Biochemist: Before any changes, which part of the target does this binder cover? The target is a gamma-glutamylcyclotransferase family protein from Bacillaceae, and the binder is a 64-residue minibinder.
Target sequence: MHKVFVYGTLRKGGTNEHYLKGASCISNQCWTFGELHDTGFGYPAIKQHPSFKVFGEIYEIDDEQLKLVDELEDYEEGRENNLYDRIKMTVYTNEGEEEVFVYLGRNQLFEKSCLVESGDWLKYLLGE
Starting binder: NNMESEERMKELKERILELRAKDEKEGFTDEDFEEYRRAAVEFKQLARAQGEKALMEAYALFLN

Here is the predicted structure of the unmutated complex.
């Protein structure tokens, strides 16, 4: 079993929520450090930054679901031209800290991106 | 060959857009999701074989 922090289209109510169907939600009110960017492609990416916050959710998934999420994010271990990288990061919840998988955007996603100041993708899409 | 791959990519794109429209209107069944996922994977594989430009266009289409 793996824990994954999701902050964009994989979130509950997001366009890709089906990828996490049946997975346990560990936290629906959590965050990690980083800049949330609107890539301009209709989906977000985190750029690492020590001070900004990105809000999201933690799900517990098996190996099969992790493979499907890797497919969505176009991540393959050891491949040079991935779109996102999957790394372990500290995510903060009301219950404490979790070391979980996070998908970080690679440089090409930030060439024409803009910062989402709130750090919350779903609120951003609602115009909040 | 490239012509056959381009025709396959066109077929996949049309089906992907059709399934997205269904999802938006009615929601995916499990079978719809599986078909969508496989089509997206195949499209990205074909786009990657075509080159970086085609791959970036696929990313603009599928990864949201």
């Amino acid at each position: 079993m793996h824990k994954v922090f999701v902050y964009g289209t994989l979130r509950k109510g997001g366009t890709n929520e089906h990828y996490l169907k049946g997975a346990s939600c560990i936290s629906n009110q959590c965050w990690t450090f980083g800049e949330l960017h609107d890539t301009g492609f209709g989906y977000p990416a985190i750029k690492q930054h020590p001070s900004f916050k990105v809000f999201g959710e933690i799900y517990e998934i098996d190996d099969e679901q992790l493979k499907l999420v890797d497919e969505l994010e176009d991540y393959e271990e050891g491949r040079e031209n991935n779109l996102y990288d999957r790394i372990k990061m500290t995510v903060y919840t009301n219950e404490g800290e979790e070391e979980v998988f996070v998908y970080l955007g690679r440089n090409q996603l930030f060439e024409k991106s803009c910062l989402v100041e709130s750090g919350d993708w779903l609120k951003y899409l609602l115009g909040e | 060959n490239n012509m056959e791959s381009e025709e396959r990519m066109k077929e996949l794109k049309e089906r992907i857009l059709e399934l997205r429209a269904k999802d938006e209107k009615e929601g995916f069944t499990d079978e719809d999701f599986e078909e969508y996922r496989r089509a997206a994977v195949e499209f990205k594989q074909l786009a990657r074989a075509q080159g970086e430009k085609a791959l970036m266009e696929a990313y603009a289409l599928f990864l949201n």

Structural biologist: It covers three neighbouring patches of the target. One runs through T9, T15, N16, H18 and Y19. The second is acidic, with E71, E73 and D74, although the positive R79 sits close by. The third is greasier, formed by F41, Y43, L83 and L109, with Q108 at its edge. Every structure and every binding outcome we discuss comes from computation, not from a measurement.

Biochemist: Let's begin on helix 3 of the binder, with Y59R+L55A. How does that variant stack up against the working design on predicted binding?

Structural biologist: In the starting binder, Y59 lies against the target's D74 and L83 and hydrogen-bonds to D74, while L55 only grazes the target's N81. The variant is predicted to fall behind, so the working design is unchanged. R59 gains a salt bridge to the target's E73 and a hydrogen bond to its Y84, and A55 just brushes L83. Those new polar contacts don't explain the loss. The smaller side chain at 55 may contribute, but the pair can't be separated.

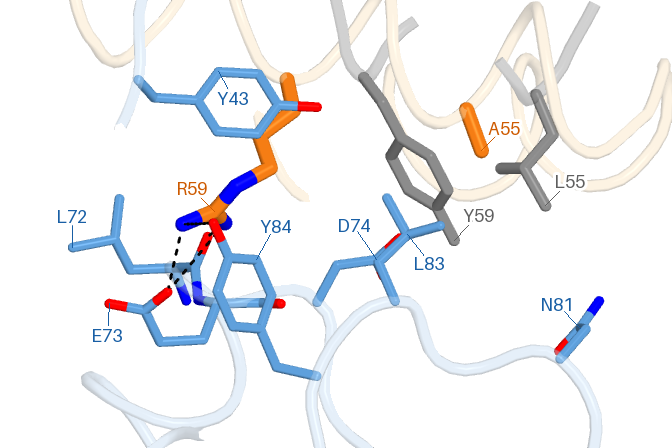
Close-up of Y59R and L55A, with the old side chains in gray, the new ones in orange and the target's Y43, L72, E73, D74, N81, L83 and Y84 in blue. In every panel, a dashed line is a polar contact in that particular model; the text goes by what most predictions agree on, which may be fewer bonds.

Biochemist: Next step, F28W+Y59I. Would this be a stronger or a weaker candidate for binding the target?

Structural biologist: F28, in a loop of the binder, lightly meets the target's H18, and Y59 has the D74 and L83 contacts I just described. The prediction is neither: the variant looks equivalent, and the working design stays. W28 makes fuller contact with the target's H18, while I59 touches Y43 and gives up the hydrogen bond to D74. Perhaps the larger aromatic offsets the lost polar contact.

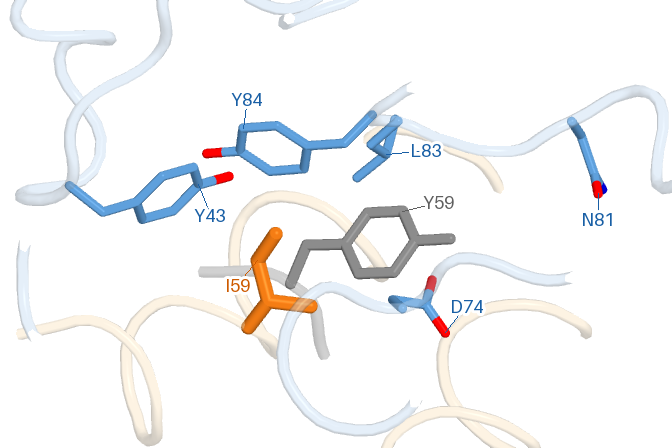
Close-up of Y59I, with the target's Y43, D74, N81, L83 and Y84.

Biochemist: Suppose D23N+L55A+L63I goes into the working design. What happens to predicted binding?

Structural biologist: All three old residues touch the target only lightly: D23 at T15, L55 at N81, and L63 at Y43 and L72. Binding is predicted to decrease, and the substitutions are dropped. I63 does settle against the target's T9 and Y43, but N23 and A55 reach nothing steadily. Lost side-chain bulk at 55 is one possible reason, though three substitutions moved together.

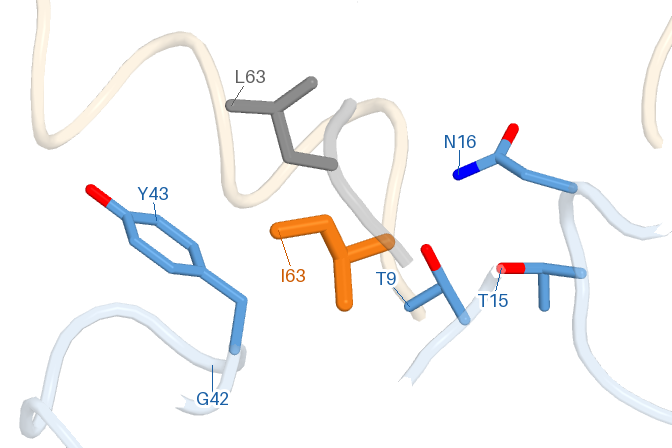
Close-up of L63I, with the old binder laid onto the new pose and the target's T9, T15, N16, G42 and Y43 drawn.

Biochemist: Now D23Q+M56I. Is this variant predicted to bind the target less well than the working design?

Structural biologist: D23 has that light touch on the target's T15, and M56 rests on its Q108. No, the variant is predicted to bind better, so both substitutions are carried forward. The side chain of Q23 hydrogen-bonds to the backbone of the target's T15. I56 sits among F41, L83 and L109, and its own backbone hydrogen-bonds to Y43. A greasy side chain plausibly suits that greasy pocket, but we can't say how much each substitution contributes.

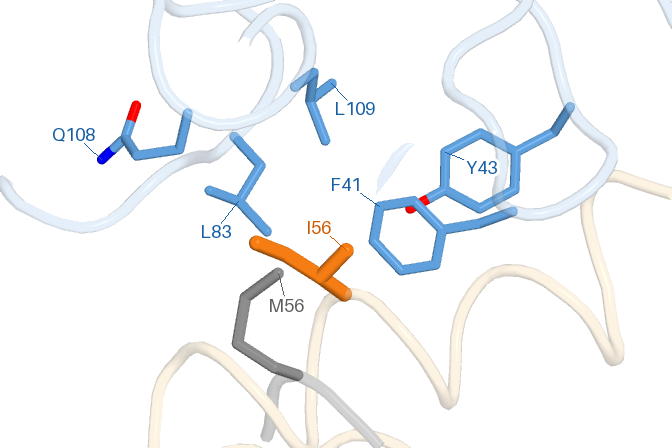
Close-up of M56I, with the target's F41, Y43, L83, Q108 and L109.

Biochemist: With Q23 and I56 in place, take R48E+I56T. Is it predicted to retain, exceed or fall short of the working design's binding?

Structural biologist: R48, on helix 2, forms a salt bridge with the target's D74 and hydrogen-bonds to N81, despite lying near the like-charged R79. I56 fills the pocket we just discussed. The variant is predicted to fall far short, and the working design is kept. E48 now sits close to D74 with the same negative charge, and T56 touches only F41. Repulsion at D74 probably hurts, although the change at 56 may share the blame.

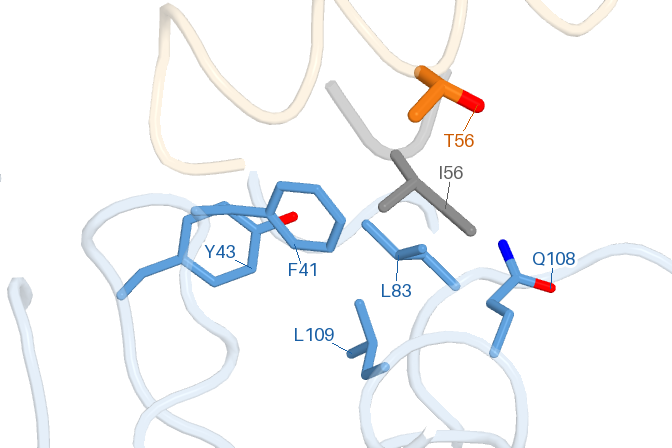
Close-up of I56T, with the target's F41, Y43, L83, Q108 and L109.

Biochemist: Give me a call on F28A+Y36V: keep, cut or indifferent?

Structural biologist: F28 grazes the target's H18, and Y36 grazes its N16 and Y19. Cut: binding is predicted to worsen by a large margin, and the working design stands. Neither A28 nor V36 holds a steady contact with the target. Losing two aromatic side chains may matter, but the contacts were so light that they don't fully explain so big a drop.

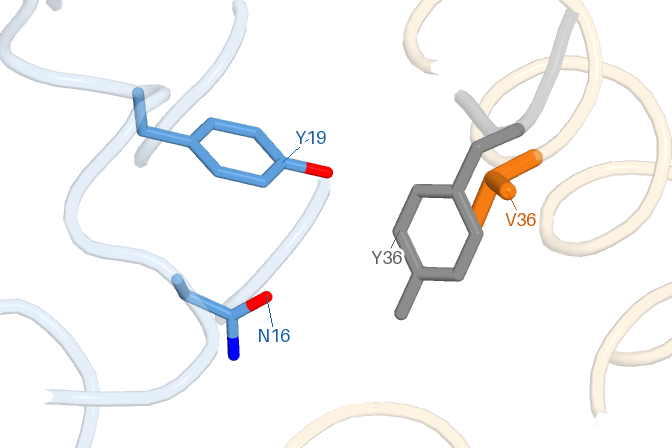
Close-up of Y36V, with the target's N16 and Y19.

Biochemist: What about Q45E+L63F? How does it stack up against the working design?

Structural biologist: Q45 touches nothing on the target. L63 now lies against the target's Y43, L72 and Y84. The variant is predicted to come in behind, so neither substitution is adopted. E45 still touches nothing, while F63 meets T9, Y43 and L72 but loses Y84. The bulkier ring may fit this spot less comfortably, though that is only an inference.

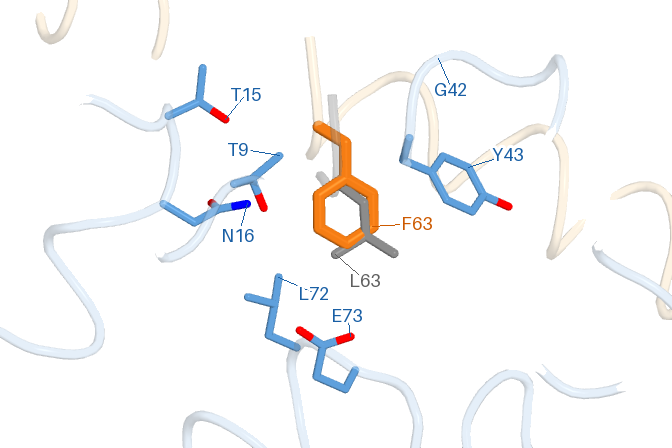
Close-up of L63F, with the target's T9, T15, N16, G42, Y43, L72 and E73.

Biochemist: And R48S+E52I+E57Y: a stronger or a weaker candidate?

Structural biologist: R48 holds the target's D74 and N81, E52 hydrogen-bonds to its Q108, and E57 rests on its F41. Weaker, by prediction, and the working design remains. S48 has no steady contact, I52 only skims N81, L83 and Q108, and Y57 stays on F41. The likeliest reason is that short, uncharged S48 can't replace the salt bridge to D74, but I52 loses a polar contact too.

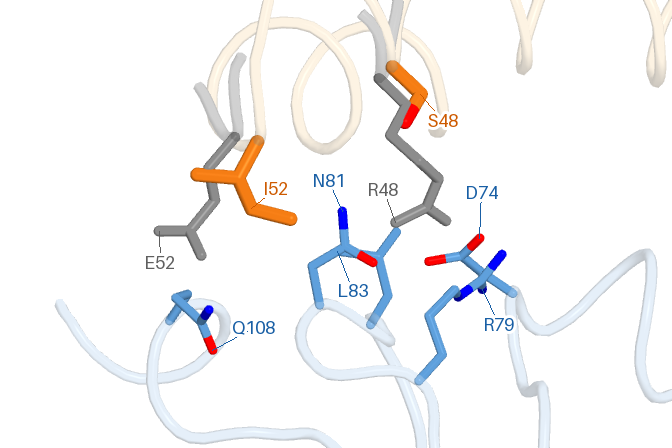
Close-up of R48S and E52I, with the target's D74, R79, N81, L83 and Q108.

Biochemist: If K44R+A60L+L63A is introduced, what happens to predicted binding?

Structural biologist: K44 hydrogen-bonds to the backbone of the target's E71 and L72. A60 touches Y43, and L63 covers Y43, L72 and Y84. Binding is predicted to decrease, and the substitutions are set aside. R44 keeps its hydrogen bonds and adds a salt bridge to D74, and L60 moves to F41. A63 loses all its side-chain contacts, leaving a hydrogen bond from its backbone to N16. That missing bulk may be the cost, though L60 could also be involved.

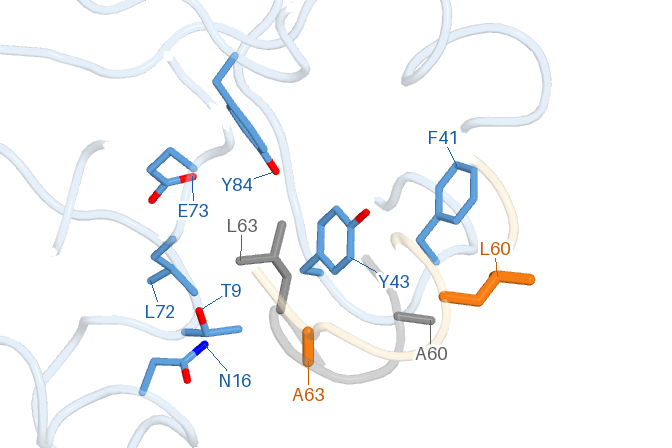
Close-up of L63A and A60L, with the target's T9, N16, F41, Y43, L72, E73 and Y84.

Biochemist: Moving to helix 1, is R20P+Q23R predicted to bind the target less well than the working design?

Structural biologist: The side chains of R20 and Q23 both hydrogen-bond to the backbone of the target's T15. Yes, the variant is predicted to bind much less well, so both old residues stay. P20 has no steady contact, and R23 touches T15 without a hydrogen bond. Proline can't make the side-chain hydrogen bond that arginine made, which probably contributes. The share due to R23 is unknown.

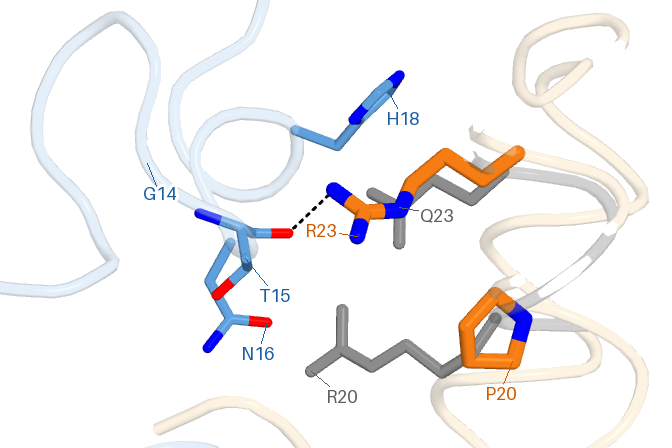
Close-up of Q23R and R20P, with the target's G14, T15, N16 and H18.

Biochemist: Is Q23N+R37E+R48M predicted to retain, exceed or fall short of the working design's binding?

Structural biologist: Q23 bonds to the target's T15, R37 forms a salt bridge with E71 and touches L68, and R48 holds D74 and N81. The variant is predicted to fall far short, leaving the working design as it is. N23 only skims H18, and M48 only skims D74 and R79. E37 gains a hydrogen bond to Y19 but sits near E71 with matching negative charge. Losing positive charge beside the acidic patch is the likely theme, shared between 37 and 48.

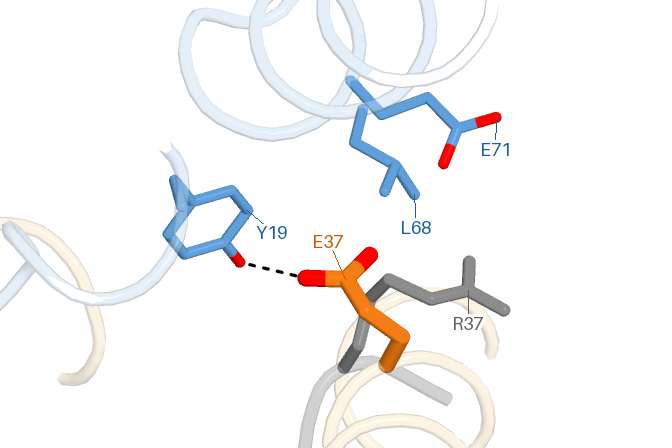
Close-up of R37E, with the target's Y19, L68 and E71.

Biochemist: F33V+E52N: keep, cut or indifferent?

Structural biologist: F33 lies against the target's H18 and Y19, and E52 touches L83 and hydrogen-bonds to Q108. Cut: the predicted loss of binding is large, and the working design is retained. V33 reaches H18 but no longer Y19, and N52 has only slight contact with N81 and Q108. Valine is smaller and not aromatic, so it may cover this pair of target rings poorly. The change at 52 could add to the loss.

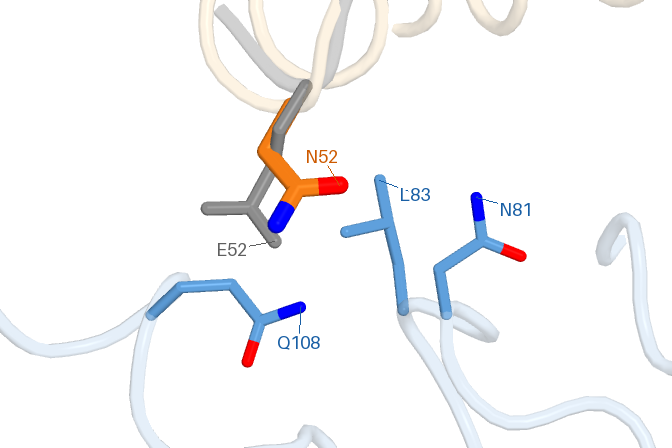
Close-up of E52N, with the target's N81, L83 and Q108.

Biochemist: Here's E52N again, now as E52N+E57M+L63F. How does it stack up against the working design?

Structural biologist: E52 and its bond to the target's Q108 are as before, E57 rests on F41, and L63 covers Y43, L72 and Y84. It is predicted to be behind, so nothing is carried forward. N52 again makes only slight contact, M57 remains on F41, and F63 touches T9 and Y43 while losing L72 and Y84. The shorter N52 may simply reach Q108 less well, but F63 is an equally open suspect.

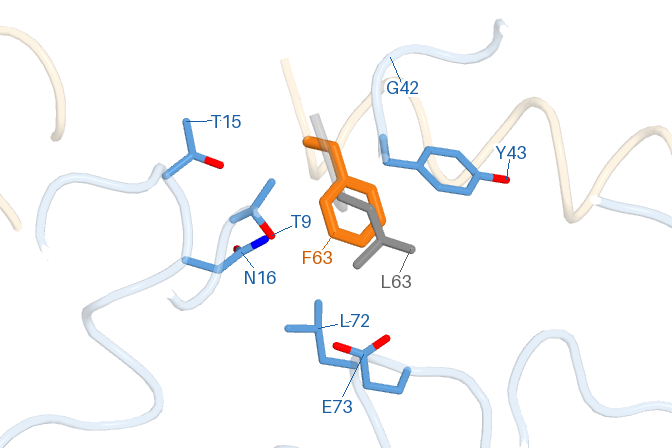
Close-up of L63F, with the target's T9, T15, N16, G42, Y43, L72 and E73.

Biochemist: Would E11Q+Y59M+L63K be a stronger or a weaker candidate?

Structural biologist: E11 is away from the target. Y59 touches the target's Y43, D74, L83 and Y84 and hydrogen-bonds to D74, while L63 covers Y43, L72 and Y84. Stronger, the prediction says, and all three substitutions join the working design. Q11 still touches nothing. M59 rests on Y43, E73 and D74, and K63 keeps Y43 and Y84 while adding a salt bridge to E73. That opposite-charge pairing is a plausible reason, though no variant isolates it.

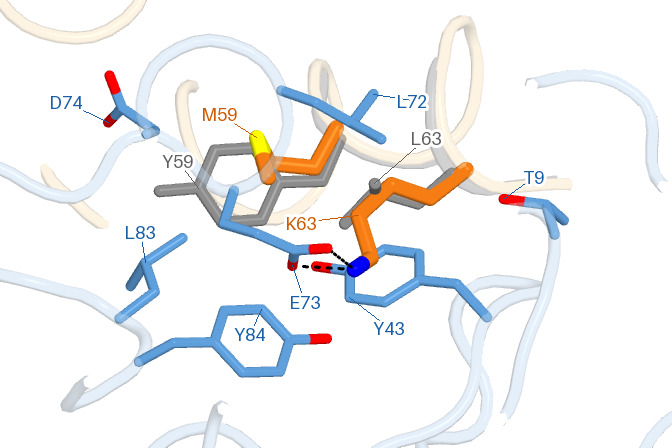
Close-up of L63K and Y59M, with the target's T9, Y43, L72, E73, D74, L83 and Y84.

Biochemist: From that new working design, introduce V41K+M59Y+K63F. What happens to predicted binding?

Structural biologist: V41 touches the target's E71, M59 spans Y43, E73 and D74, and K63 has its salt bridge to E73. Binding is predicted to decrease, so M59 and K63 stay. K41 gains a salt bridge to E71, and Y59 regains its hydrogen bond to D74. F63 meets T9, Y43 and L72 but can't pair with E73. Losing that charge pairing may outweigh the gains, though the three changes are tangled together.

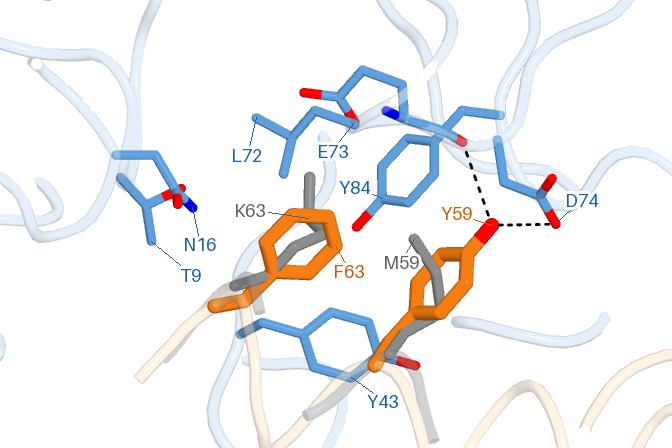
Close-up of K63F and M59Y, with the target's T9, N16, Y43, L72, E73, D74 and Y84.

Biochemist: The next step is Y36F+N64R. Is that variant predicted to bind less well than the working design?

Structural biologist: Y36 grazes the target's N16 and Y19, and N64, at the binder's C-terminal end, hydrogen-bonds to T15 through its backbone. No, it is predicted to bind better, and both substitutions are carried forward. F36 keeps the same light contacts. R64 keeps the backbone bond, and its side chain adds a hydrogen bond to the backbone of F41 and contact with G42. The longer, polar arginine probably helps, but F36 came with it.

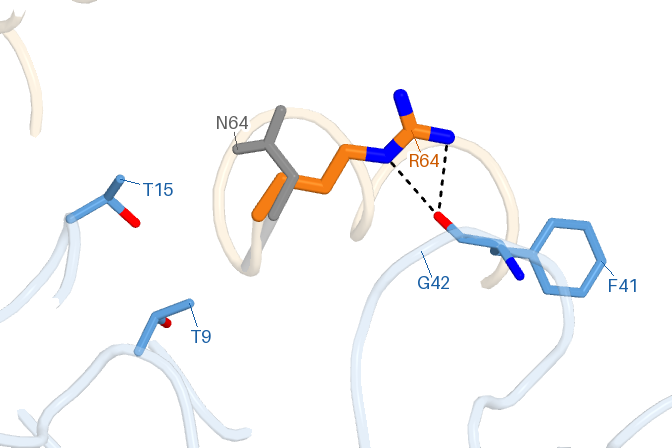
Close-up of N64R, with the target's T9, T15, F41 and G42.

Biochemist: Is K25R+K53Q predicted to retain, exceed or fall short of the working design's binding?

Structural biologist: Neither K25 nor K53 has a steady contact with the target. The variant is predicted to retain binding, at about the same level, so the working design is left alone. R25 still touches nothing, and Q53 only skims F41. With so little contact before or after, a flat result is unsurprising.

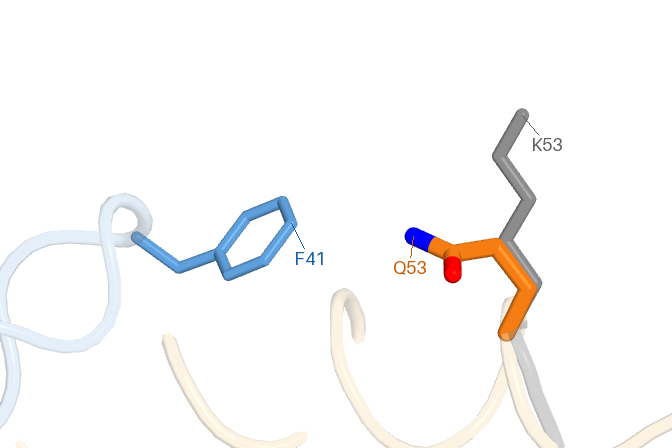
Close-up of K53Q, with the target's F41.

Biochemist: R20H+F33I+R64L: keep, cut or indifferent?

Structural biologist: R20 hydrogen-bonds to the target's N16 and the backbone of T15, F33 covers H18 and Y19, and R64 bonds to the backbone of F41. Cut: binding is predicted to worsen greatly, and the working design holds. H20 has no steady contact, I33 keeps H18 but loses Y19, and L64 only skims T9, N16 and G42. Leucine can't make the side-chain hydrogen bond of R64, which may be part of it, but all three positions lose something.

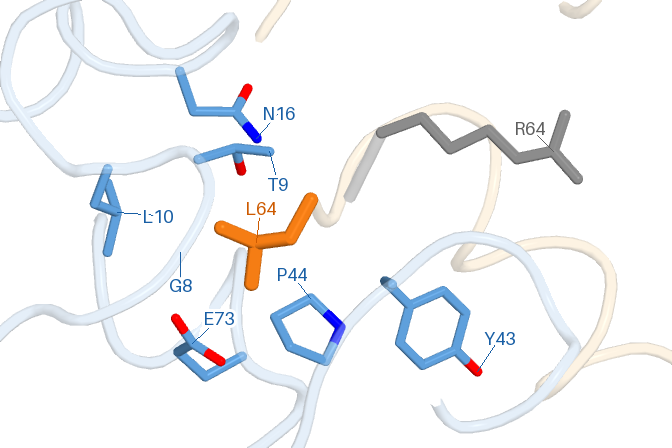
Close-up of R64L, with the target's G8, T9, L10, N16, Y43, P44 and E73.

Biochemist: How does F33H+V41Y stack up against the working design?

Structural biologist: F33 covers the target's H18 and Y19, and V41 lightly touches E71. They are predicted to be roughly level, so the working design is not replaced. H33 still meets both H18 and Y19, and Y41 makes fuller contact with E71. Histidine is also aromatic, which may be why it can stand in for phenylalanine here.

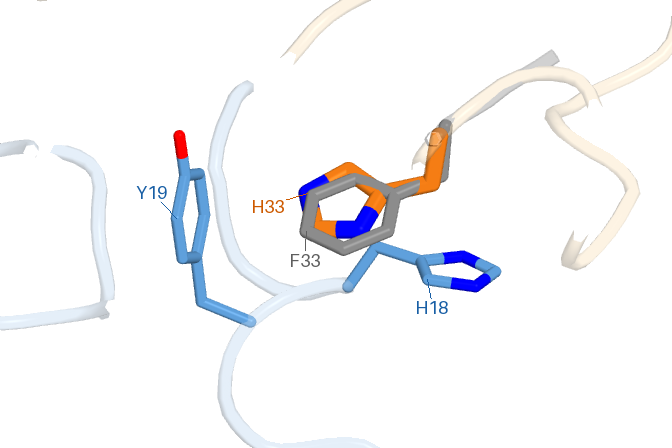
Close-up of F33H, with the target's H18 and Y19.

Biochemist: So which design comes out on top?

Structural biologist: The one carrying D23Q+M56I, E11Q+Y59M+L63K and Y36F+N64R. It is predicted to bind far better than the starting binder, and its modelled interface is confident.
Final binder: NNMESEERMKQLKERILELRAKQEKEGFTDEDFEEFRRAAVEFKQLARAQGEKALIEAMALFKR

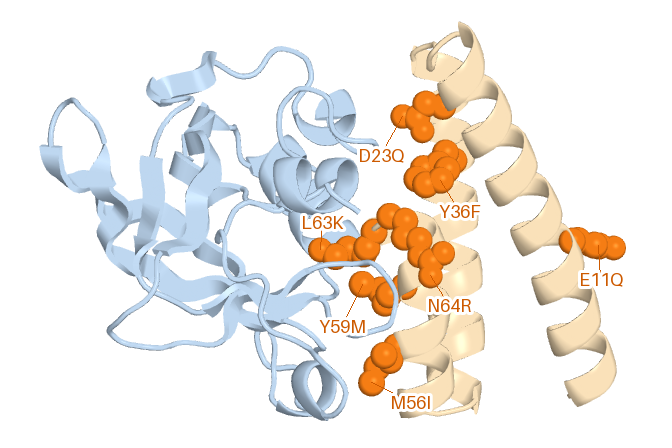
The whole final complex, with the target in pale blue, the binder in pale orange and the side chains that differ from the start as orange spheres.

Biochemist: What does this target want from a binder, then?

Structural biologist: The predictions favor positive charge facing the acidic patch. R48 pairs with the target's D74, R37 with E71 and K63 with E73. Glutamate at 48 or 37 appeared only in variants that fell far behind, and serine or methionine at 48 also came with losses. At 63, isoleucine, phenylalanine and alanine all sat in weaker variants.

Biochemist: And away from the charges?

Structural biologist: Position 56 favors a greasy side chain for the pocket around the target's F41, L83 and L109. Position 33 favors an aromatic against H18 and Y19: histidine held level, while valine and isoleucine came with large losses. Position 59 is more forgiving, since tyrosine, isoleucine and methionine all appear in competitive designs. Polar side chains that reach the target's backbone also look useful: R20 and Q23 at T15, and R64 at F41. E52 is best left able to bond with Q108.

Biochemist: What should a designer avoid?

Structural biologist: Negative charge near E71 or D74, proline or histidine at 20, and shrinking L55 to alanine. Most of these substitutions were tested in company, so each is a predicted preference, not an isolated effect. A new contact alone is no guarantee either: R59 gained a salt bridge in a variant that still ranked lower.